# Residue Swaps in a Nanobody Facing UPF0102 Protein BKH43_03790

What does this site ask of a binder? The target, UPF0102 protein BKH43_03790 from unclassified *Helicobacter*, offers two different surfaces side by side. One is a helical face with a greasy patch that ends in a positive charge. The other is a strand whose backbone can pair with a binder's own, flanked by charged side chains. A good binder has to fill the first, line up along the second and match the charges around both.

The structures and binding outcomes described here are all computed; none has been measured in a laboratory.

Target sequence: MSFKLGLHFEAVGRAFLEGKGFKIIESNYYTRYGEIDIIAMKDDVLHFIEVKYSKSDPYRKFSKAKMSRVIKSALLYLQDKELDNNFCIDALAIHNEKINLYENLSFGGSYH

Starting nanobody sequence: QVQLVESGGGLVQAGGSLRLSCAASGFLKNIIHMHWYRQAPGKEREWVAAISIRGGSPHYADSVKGRFTISRDNAKNTVYLQMNSLKPEDTAVYYCNVWIDESPNTVELYWGQGTQVTVSS

A model of the two together, with the target as the first chain:
């Protein structure tokens, strides 16, 4: 049950991103702060992407705690890979009739 | 505005083969991916296979790798699913799903009505 749901939606997420010109860097990247579902690159910007399934409502925001963990994981990834790219935190909302990418949920386009 | 018609389902003995087709019609300009899903009675819909329109790189669920092959005929706007070495657990309604590139951040999904595949032991 959970395997089918989790792995399937991440595969859908990867297909979406490749179709939009992203290069998939990693999937299911684990840190001590939690898992990042997909890490992808486009136009020299790293995108740290949470994949969510929703019946009808677009994904609107992370909780403050979740956002903090994702940011910490992103910073750790950049440090571990010795990267200085700009990055953003995205949500990929999947439902039966649409897939929406909500970019830069951490405010204002650039990392704060 | 995109219409999908699946065909090729039926009853087959375990170990047998079937070839499903999904013909797309209507406004087809922005199709970027074509997918097969399936749903067994009492279960959630599960993804089976996908193919991109331009790249032609197929992808498969682990449960069907090596047995199923997705392919496409772009001239006919048709995707196929060749299903070999069929097992009773492959029994399901098979749905075609098409992704339309709606905007830089959005893909729209269209679904067919499905075709029944039944694999008897």
């Amino acid at each position: 049950m959970s395997f089918k749901l989790g792995l399937h939606f991440e595969a859908v997420g990867r297909a979406f991103l490749e179709g939009k010109g992203f290069k998939i860097i990693e999937s299911n990247y684990y840190t001590r702060y939690g898992e990042i579902d997909i890490i992808a690159m486009k136009d020299d910007v790293l995108h740290f992407i949470e994949v969510k399934y929703s019946k009808s409502d677009p994904y609107r925001k992370f909780s403050k705690a979740k956002m903090s963990r994702v940011i910490k994981s992103a910073l750790l990834y950049l440090q571990d890979k010795e990267l200085d790219n700009n990055f953003c935190i995205d949500a990929l909302a999947i439902h039966n009739e649409k897939i929406n990418l909500y970019e830069n949920l951490s405010f204002g386009g650039s990392y704060h | 505005q995109v219409q999908l018609v699946e065909s090729g389902g039926g009853l087959v003995q375990a170990g047998g083969s079937l070839r499903l087709s999904c013909a797309a019609s209507g406004f087809l300009k922005n199709i970027i991916h074509m997918h097969w899903y399936r749903q067994a009675p009492g279960k959630e819909r599960e993804w089976v296979a996908a193919i991109s329109i331009r790249g032609g790189s197929p992808h498969y669920a682990d449960s069907v790798k090596g047995r199923f092959t997705i392919s496409r005929d772009n001239a006919k706007n048709t995707v196929y699913l060749q299903m070999n070495s069929l097992k009773p657990e492959d029994t399901a309604v098979y749905y075609c799903n098409v992704w339309i590139d709606e905007s830089p951040n959005t893909v729209e999904l269209y679904w067919g009505q499905g075709t029944q595949v039944t694999v008897s032991s």

Numbering simply runs along each chain, so nanobody positions may differ from standard antibody schemes.

How does the starting nanobody approach the problem? Mostly with CDR3, its longest binding loop. Binder W99 sits against target V12, A15, F16 and I99, while binder D101 forms a salt bridge with target K20. Further along the loop, binder N105, V107 and L109 pair backbone to backbone with target L101, I99 and E97.

## W99F + T106G

Both swaps fall in CDR3. Binder W99 covers target V12, A15, F16 and I99. Binder T106 hydrogen-bonds to target K20 through its backbone, rests on K98 and hydrogen-bonds to N100. Is W99F + T106G predicted to disrupt the binder's association with the target?

Yes, association is predicted to be disrupted, and the starting design stays the best so far. The model gives no reliable placement for the new side chains. Phenylalanine is smaller than tryptophan and glycine has no side chain to offer, so lost contact is a plausible cause, but the two swaps can't be separated.

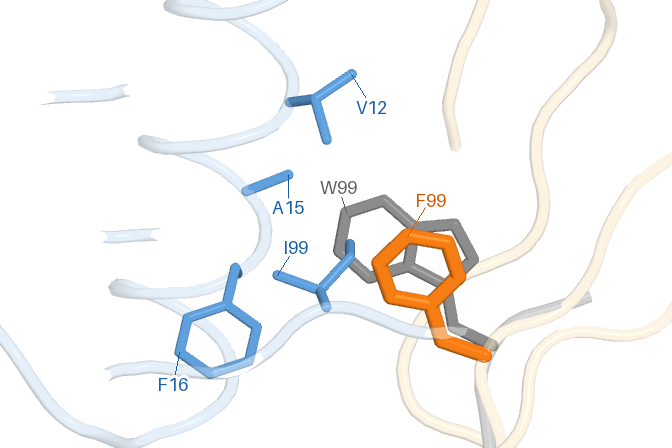
W99F on the binder, laid onto the earlier design's pose, near target V12, A15, F16 and I99, with the old side chain gray, the new one orange and the target's residues blue. These views use one predicted model apiece and draw its polar contacts as dashes; the description keeps to bonds found in a majority of the models.

## S52V + N105Y

Binder S52, in CDR2, has no steady contact with the target. Binder N105, in CDR3, pairs with the backbone of target L101, and its side chain also hydrogen-bonds there; it forms another hydrogen bond with E103. Does S52V + N105Y compromise predicted recognition of the target?

No, predicted recognition improves, and both swaps are carried forward. Y105 keeps the backbone pairing with L101 and now lies against E103, while V52 still touches nothing steadily. Tyrosine's larger aromatic surface may help, though the pair was only tested together.

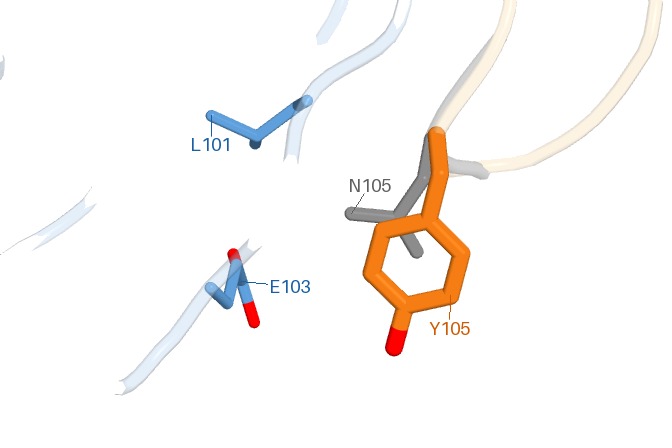
N105Y on the binder, with target L101 and E103.

## S103G + T106S

These two CDR3 positions both reach target K20 through backbone hydrogen bonds. Binder S103 does only that; binder T106 also rests on K98 and hydrogen-bonds to N100. Is the S103G + T106S variant worth pursuing for binding?

Yes, it is predicted to bind better, and both swaps join the best design so far. G103 and S106 keep their backbone bonds to K20, and S106 now rests on N100. Since those bonds don't depend on side chains, trimming both residues may cost little here.

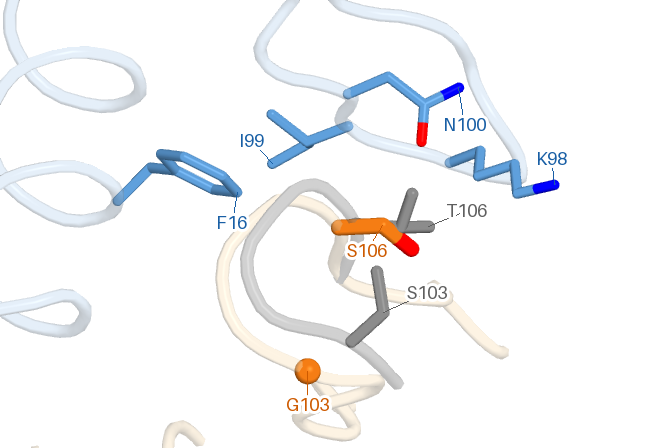
S103G and T106S on the binder, with target F16, K98, I99 and N100.

## G55T + W99Y

Binder G55, in CDR2, makes no steady contact. Binder W99 still fills the space beside target V12, A15, F16 and I99. Is G55T + W99Y predicted to disrupt the binder's association with the target?

Yes, association is predicted to be strongly disrupted, so neither swap is kept. No trustworthy arrangement emerges for either new residue. Tyrosine is smaller and more polar than tryptophan, which may suit this greasy patch less well, but G55T could also contribute.

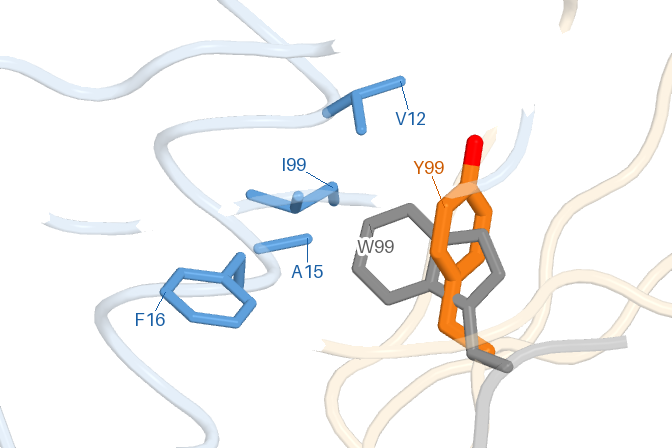
W99Y on the binder, with target V12, A15, F16 and I99.

## P104Y + E108N

Binder P104 only grazes target K20. Binder E108, near the end of CDR3, lies against target K98 and forms a salt bridge with it. Does P104Y + E108N compromise predicted recognition of the target?

Yes, predicted recognition is badly compromised, and the best design so far is unchanged. The new contacts can't be read with confidence. Asparagine is neutral, so it can't replace glutamate's salt bridge to a lysine; how much P104Y adds to the damage is unknown.

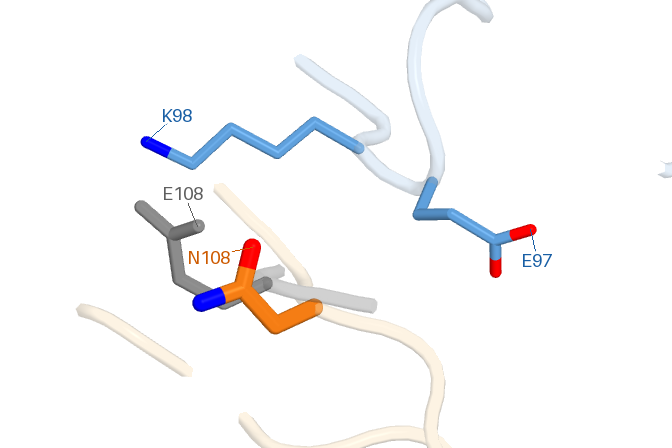
E108N on the binder, with target E97 and K98.

## V107A + W99Y

Here W99Y returns with a new partner. Binder W99 covers target V12, A15, F16 and I99; binder V107 rests on F16 and pairs backbone to backbone with I99. Is the V107A + W99Y variant worth pursuing for binding?

No, it is predicted to bind far worse, and both swaps are dropped. The model again fails to place the altered residues reliably. Both swaps remove nonpolar surface near F16, a reasonable suspect, but their effects remain entangled.

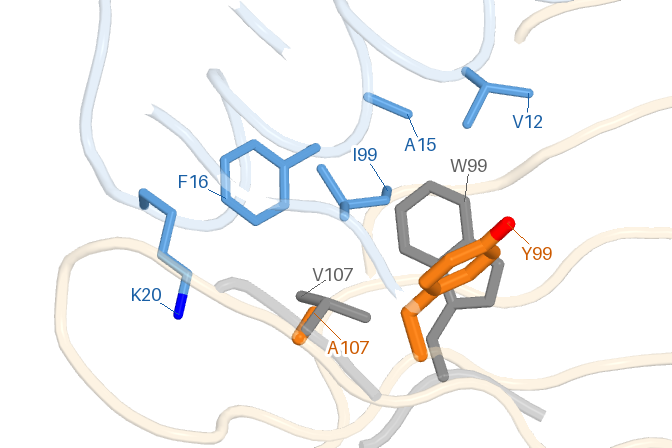
V107A and W99Y on the binder, with target V12, A15, F16, K20 and I99.

## P104N + L109F

Binder P104 has its slight brush with target K20. Binder L109 runs along target N96, E97, K98 and I99, and pairs with the backbone of E97. Is P104N + L109F predicted to disrupt the binder's association with the target?

Yes, association is predicted to be severely disrupted, and neither swap is kept. With no dependable pose, the contacts can't explain why. Phenylalanine's bulkier ring may fit poorly beside the strand, but P104N may matter too.

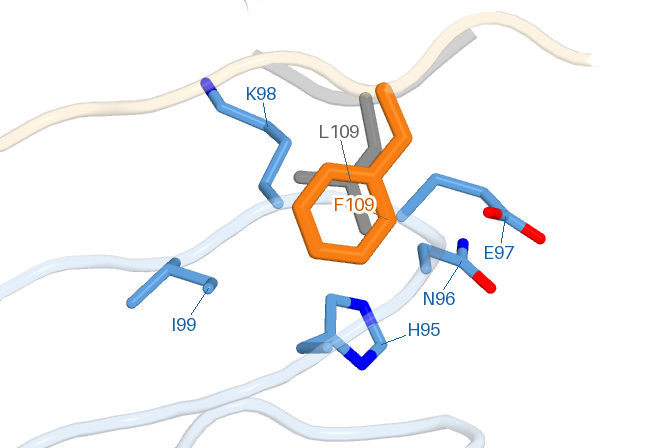
L109F on the binder, with target H95, N96, E97, K98 and I99.

## G103L + Y105F

Binder G103 hydrogen-bonds to target K20 through its backbone. Binder Y105 pairs with the backbone of target L101 and lies against E103. Does G103L + Y105F compromise predicted recognition of the target?

Yes, predicted recognition falls sharply, and the best design so far stands. Neither new residue has a clear position. Leucine adds bulk where there was none, and phenylalanine lacks tyrosine's polar hydroxyl group; either change could be responsible.

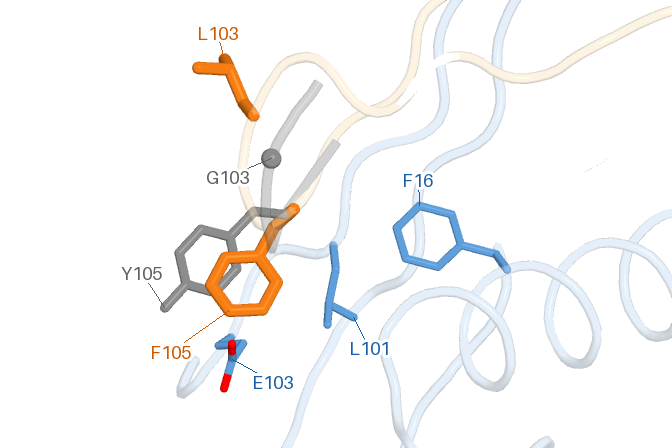
Y105F and G103L on the binder, with target F16, L101 and E103.

## D101I + L109V

Binder D101 holds target K20 in a salt bridge. Binder L109 spans target N96 to I99 and pairs with the backbone of E97. Is the D101I + L109V variant worth pursuing for binding?

No, it is predicted to bind far worse, and both swaps are set aside. No credible set of new contacts is available. Isoleucine has no charge with which to answer K20, which is a likely problem, though L109V is not cleared of blame.

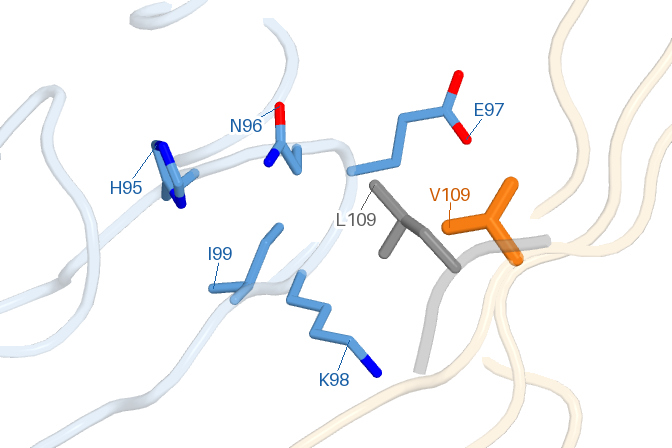
L109V on the binder, with target H95, N96, E97, K98 and I99.

## V107A + L109G

Both swaps shrink side chains along the target's strand. Binder V107 rests on target F16 and pairs with the backbone of I99; binder L109 touches N96, E97, K98 and I99, and pairs with the backbone of E97. Is V107A + L109G predicted to disrupt the binder's association with the target?

No, association is predicted to be promoted, and both swaps are carried forward. A107 still touches F16, and both backbone pairings survive. The whole binder shifts: H33 now reaches F16, H35 reaches V12, and W47 trades H8 for A11, while W99 leaves A15. Smaller side chains may permit this resettling, but neither swap can claim the gain alone.

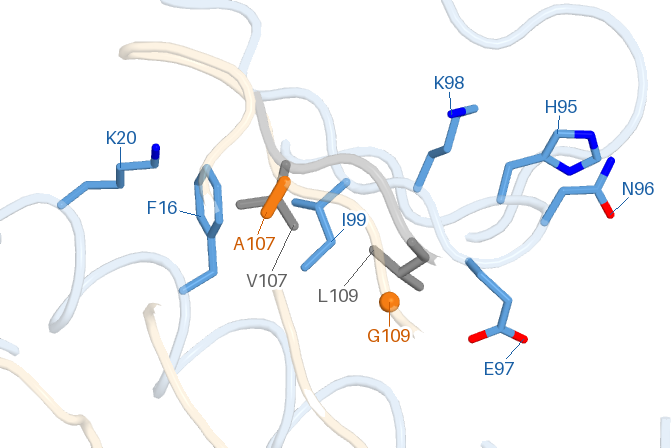
V107A and L109G on the binder, with target F16, K20, H95, N96, E97, K98 and I99.

## S106W + E108Q

In the shifted pose, binder S106 keeps its backbone hydrogen bond to target K20 and rests on N100. Binder E108 keeps its salt bridge with K98. Does S106W + E108Q compromise predicted recognition of the target?

Yes, predicted recognition is compromised, and neither swap is kept. W106 covers K98 and N100 but loses the bond to K20. Q108 instead hydrogen-bonds to the backbone of E97. The lost charge pairing with K98 may outweigh the added aromatic surface.

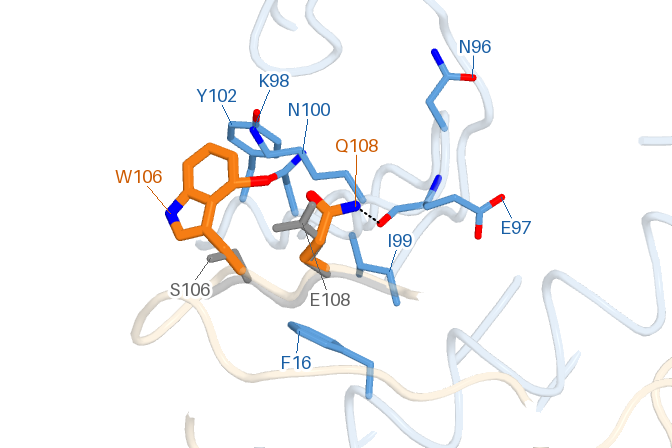
S106W and E108Q on the binder, with target F16, N96, E97, K98, I99, N100 and Y102.

## H33N + W99Y

Binder H33, in CDR1, sits against target A15 and F16. Binder W99 now touches V12, E97, K98 and I99. Is the H33N + W99Y variant worth pursuing for binding?

No, it is predicted to bind worse, and the best design so far is retained. N33 hydrogen-bonds to the backbone of A15 but loses F16, while Y99 keeps only V12 and I99. The reduced aromatic surface at position 99 is a plausible cause, but not an isolated one.

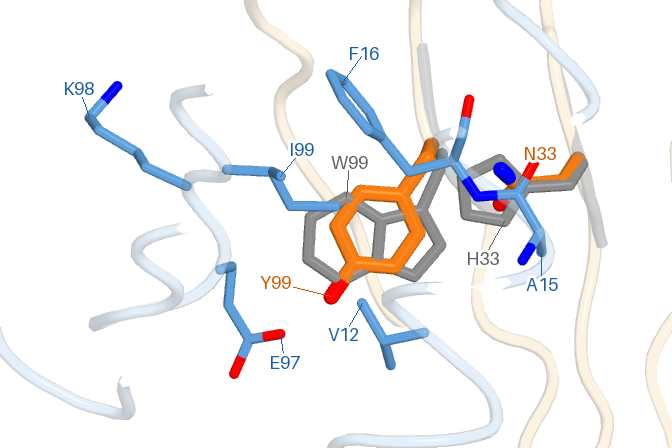
W99Y and H33N on the binder, with target V12, A15, F16, E97, K98 and I99.

## N30R + W99Y

Binder N30, in CDR1, has no steady contact with the target. Binder W99 again starts from V12, E97, K98 and I99. Is N30R + W99Y predicted to disrupt the binder's association with the target?

Yes, association is predicted to be strongly disrupted, and both swaps are dropped. R30 finds no steady partner, and Y99 again keeps only V12 and I99. Contacts appear elsewhere, from W47 to H8, A107 to I99 and E108 to K98, yet they don't rescue the prediction. Tyrosine's smaller surface may again be part of the reason.

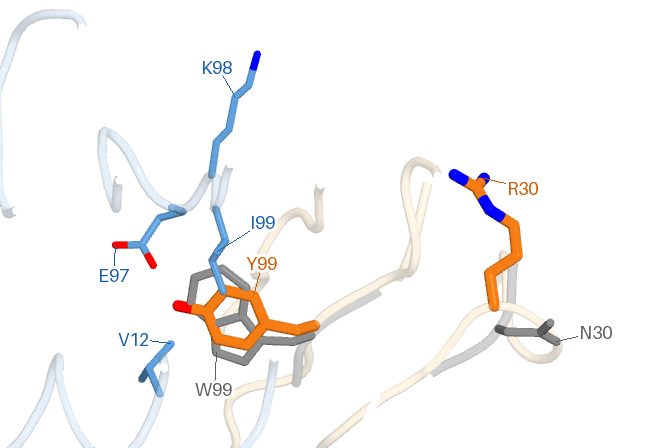
W99Y and N30R on the binder, with target V12, E97, K98 and I99.

## H33N + I53S

Binder H33 rests on target A15 and F16. Binder I53, in CDR2, makes no steady contact. Does H33N + I53S compromise predicted recognition of the target?

No, predicted recognition is essentially unaffected, and the best design so far keeps its original residues. N33 gains a hydrogen bond to the backbone of A15 but gives up F16; S53 remains out of contact, and nearby R54 now touches G19. A polar bond may roughly compensate for the lost aromatic contact.

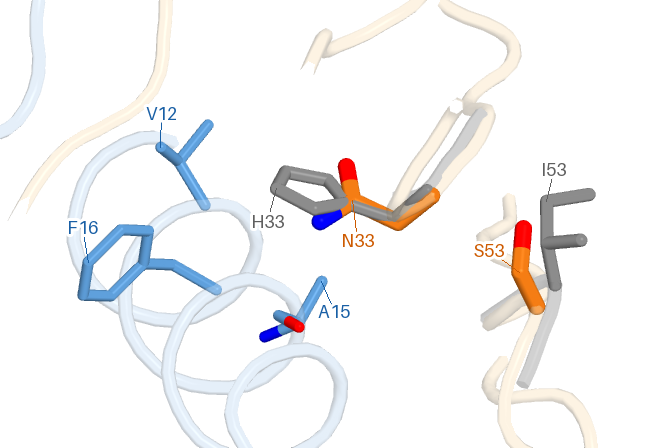
H33N and I53S on the binder, with target V12, A15 and F16.

## V52R + G109I

Since the binder's shift, V52 in CDR2 lies against target A15 and E18. Binder G109 pairs with the backbone of E97. Is the V52R + G109I variant worth pursuing for binding?

No, it is predicted to bind far worse, and neither swap is kept. The model offers no secure pose to interpret. Both replacements are much larger than the residues they displace, so crowding is possible at either position.

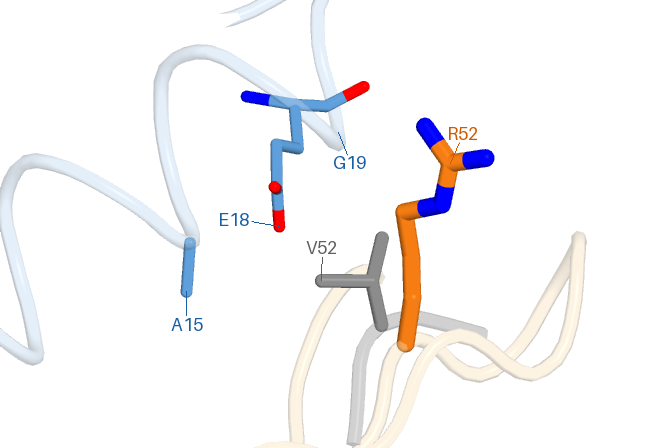
V52R on the binder, laid onto the earlier design's pose, with target A15, E18 and G19.

## H33N + G109A

Binder H33 touches target A15 and F16, and binder G109 pairs with the backbone of E97. Is H33N + G109A predicted to disrupt the binder's association with the target?

Yes, association is predicted to be disrupted, and both swaps are rejected. Yet N33 bonds to the backbone of A15, and A109 keeps its pairing while also touching E97. I32, W47 and E108 gain contacts with F16, H8 and K98. The contacts don't explain the decline. H33N was nearly neutral beside I53S, which shifts some suspicion to G109A without proving it.

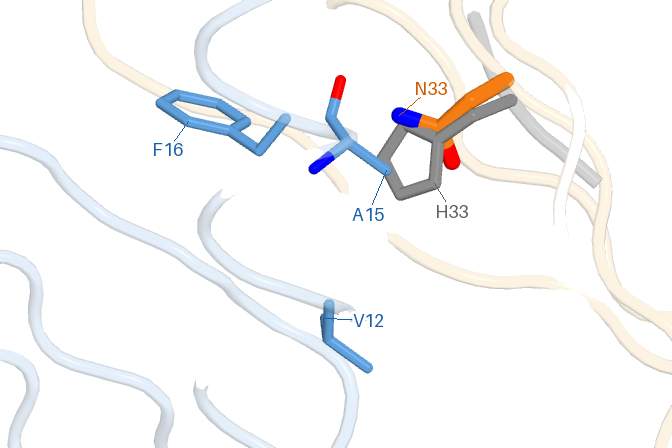
H33N on the binder, with target V12, A15 and F16.

## The design that remains

Which design comes out on top? It is the one completed by V107A + L109G, which also carries S52V, N105Y, S103G and T106S. It is predicted to bind far better than the starting nanobody, with moderate confidence in its modelled interface.

Final nanobody sequence: QVQLVESGGGLVQAGGSLRLSCAASGFLKNIIHMHWYRQAPGKEREWVAAIVIRGGSPHYADSVKGRFTISRDNAKNTVYLQMNSLKPEDTAVYYCNVWIDEGPYSAEGYWGQGTQVTVSS

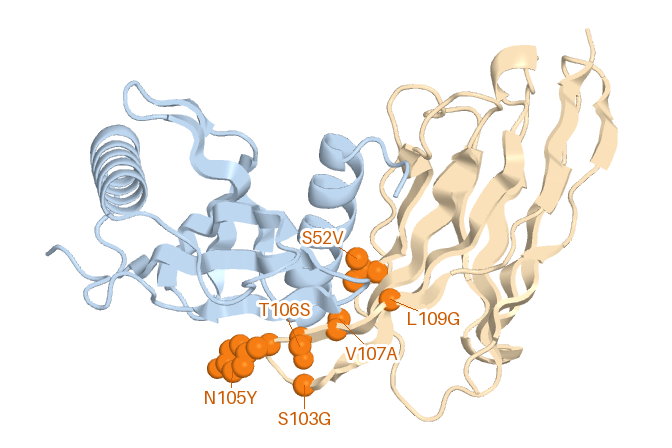
The whole final complex, with the target pale blue, the binder pale orange and the side chains that differ from the start shown as orange spheres.

## What this target wants from a binder

Which positions carry the interface? The predictions favor a CDR3 that does most of the work. At 99, they favor tryptophan against target V12 and the strand: every design with phenylalanine or tyrosine there is predicted to do worse, though always with a second swap present.

Where does charge matter? An acid at 101 suits target K20, and one at 108 suits K98. Neutral replacements appear only in weaker predicted designs, again never alone.

What belongs along the strand? Backbone pairing at 105, 107 and 109 is the common thread. Tyrosine at 105 is favored over asparagine, and alanine is acceptable at 107 when 109 is glycine. In the final pose, glycine at 109 looks preferable to alanine or isoleucine. Small residues at 103 and 106 fit well together, but glycine at 106 and tryptophan at 106 both occur in weaker designs, so serine is the safer choice there.

What about the helical face? A small nonpolar residue at 52 suits target A15 and E18, while arginine there is a risk. Position 33 appears to tolerate either histidine or asparagine.

What is best avoided? The predictions advise against shrinking W99, neutralizing D101 or E108, and adding bulk at 103 or 109. Changes at 104 also accompany poor outcomes, but their own effect remains unresolved.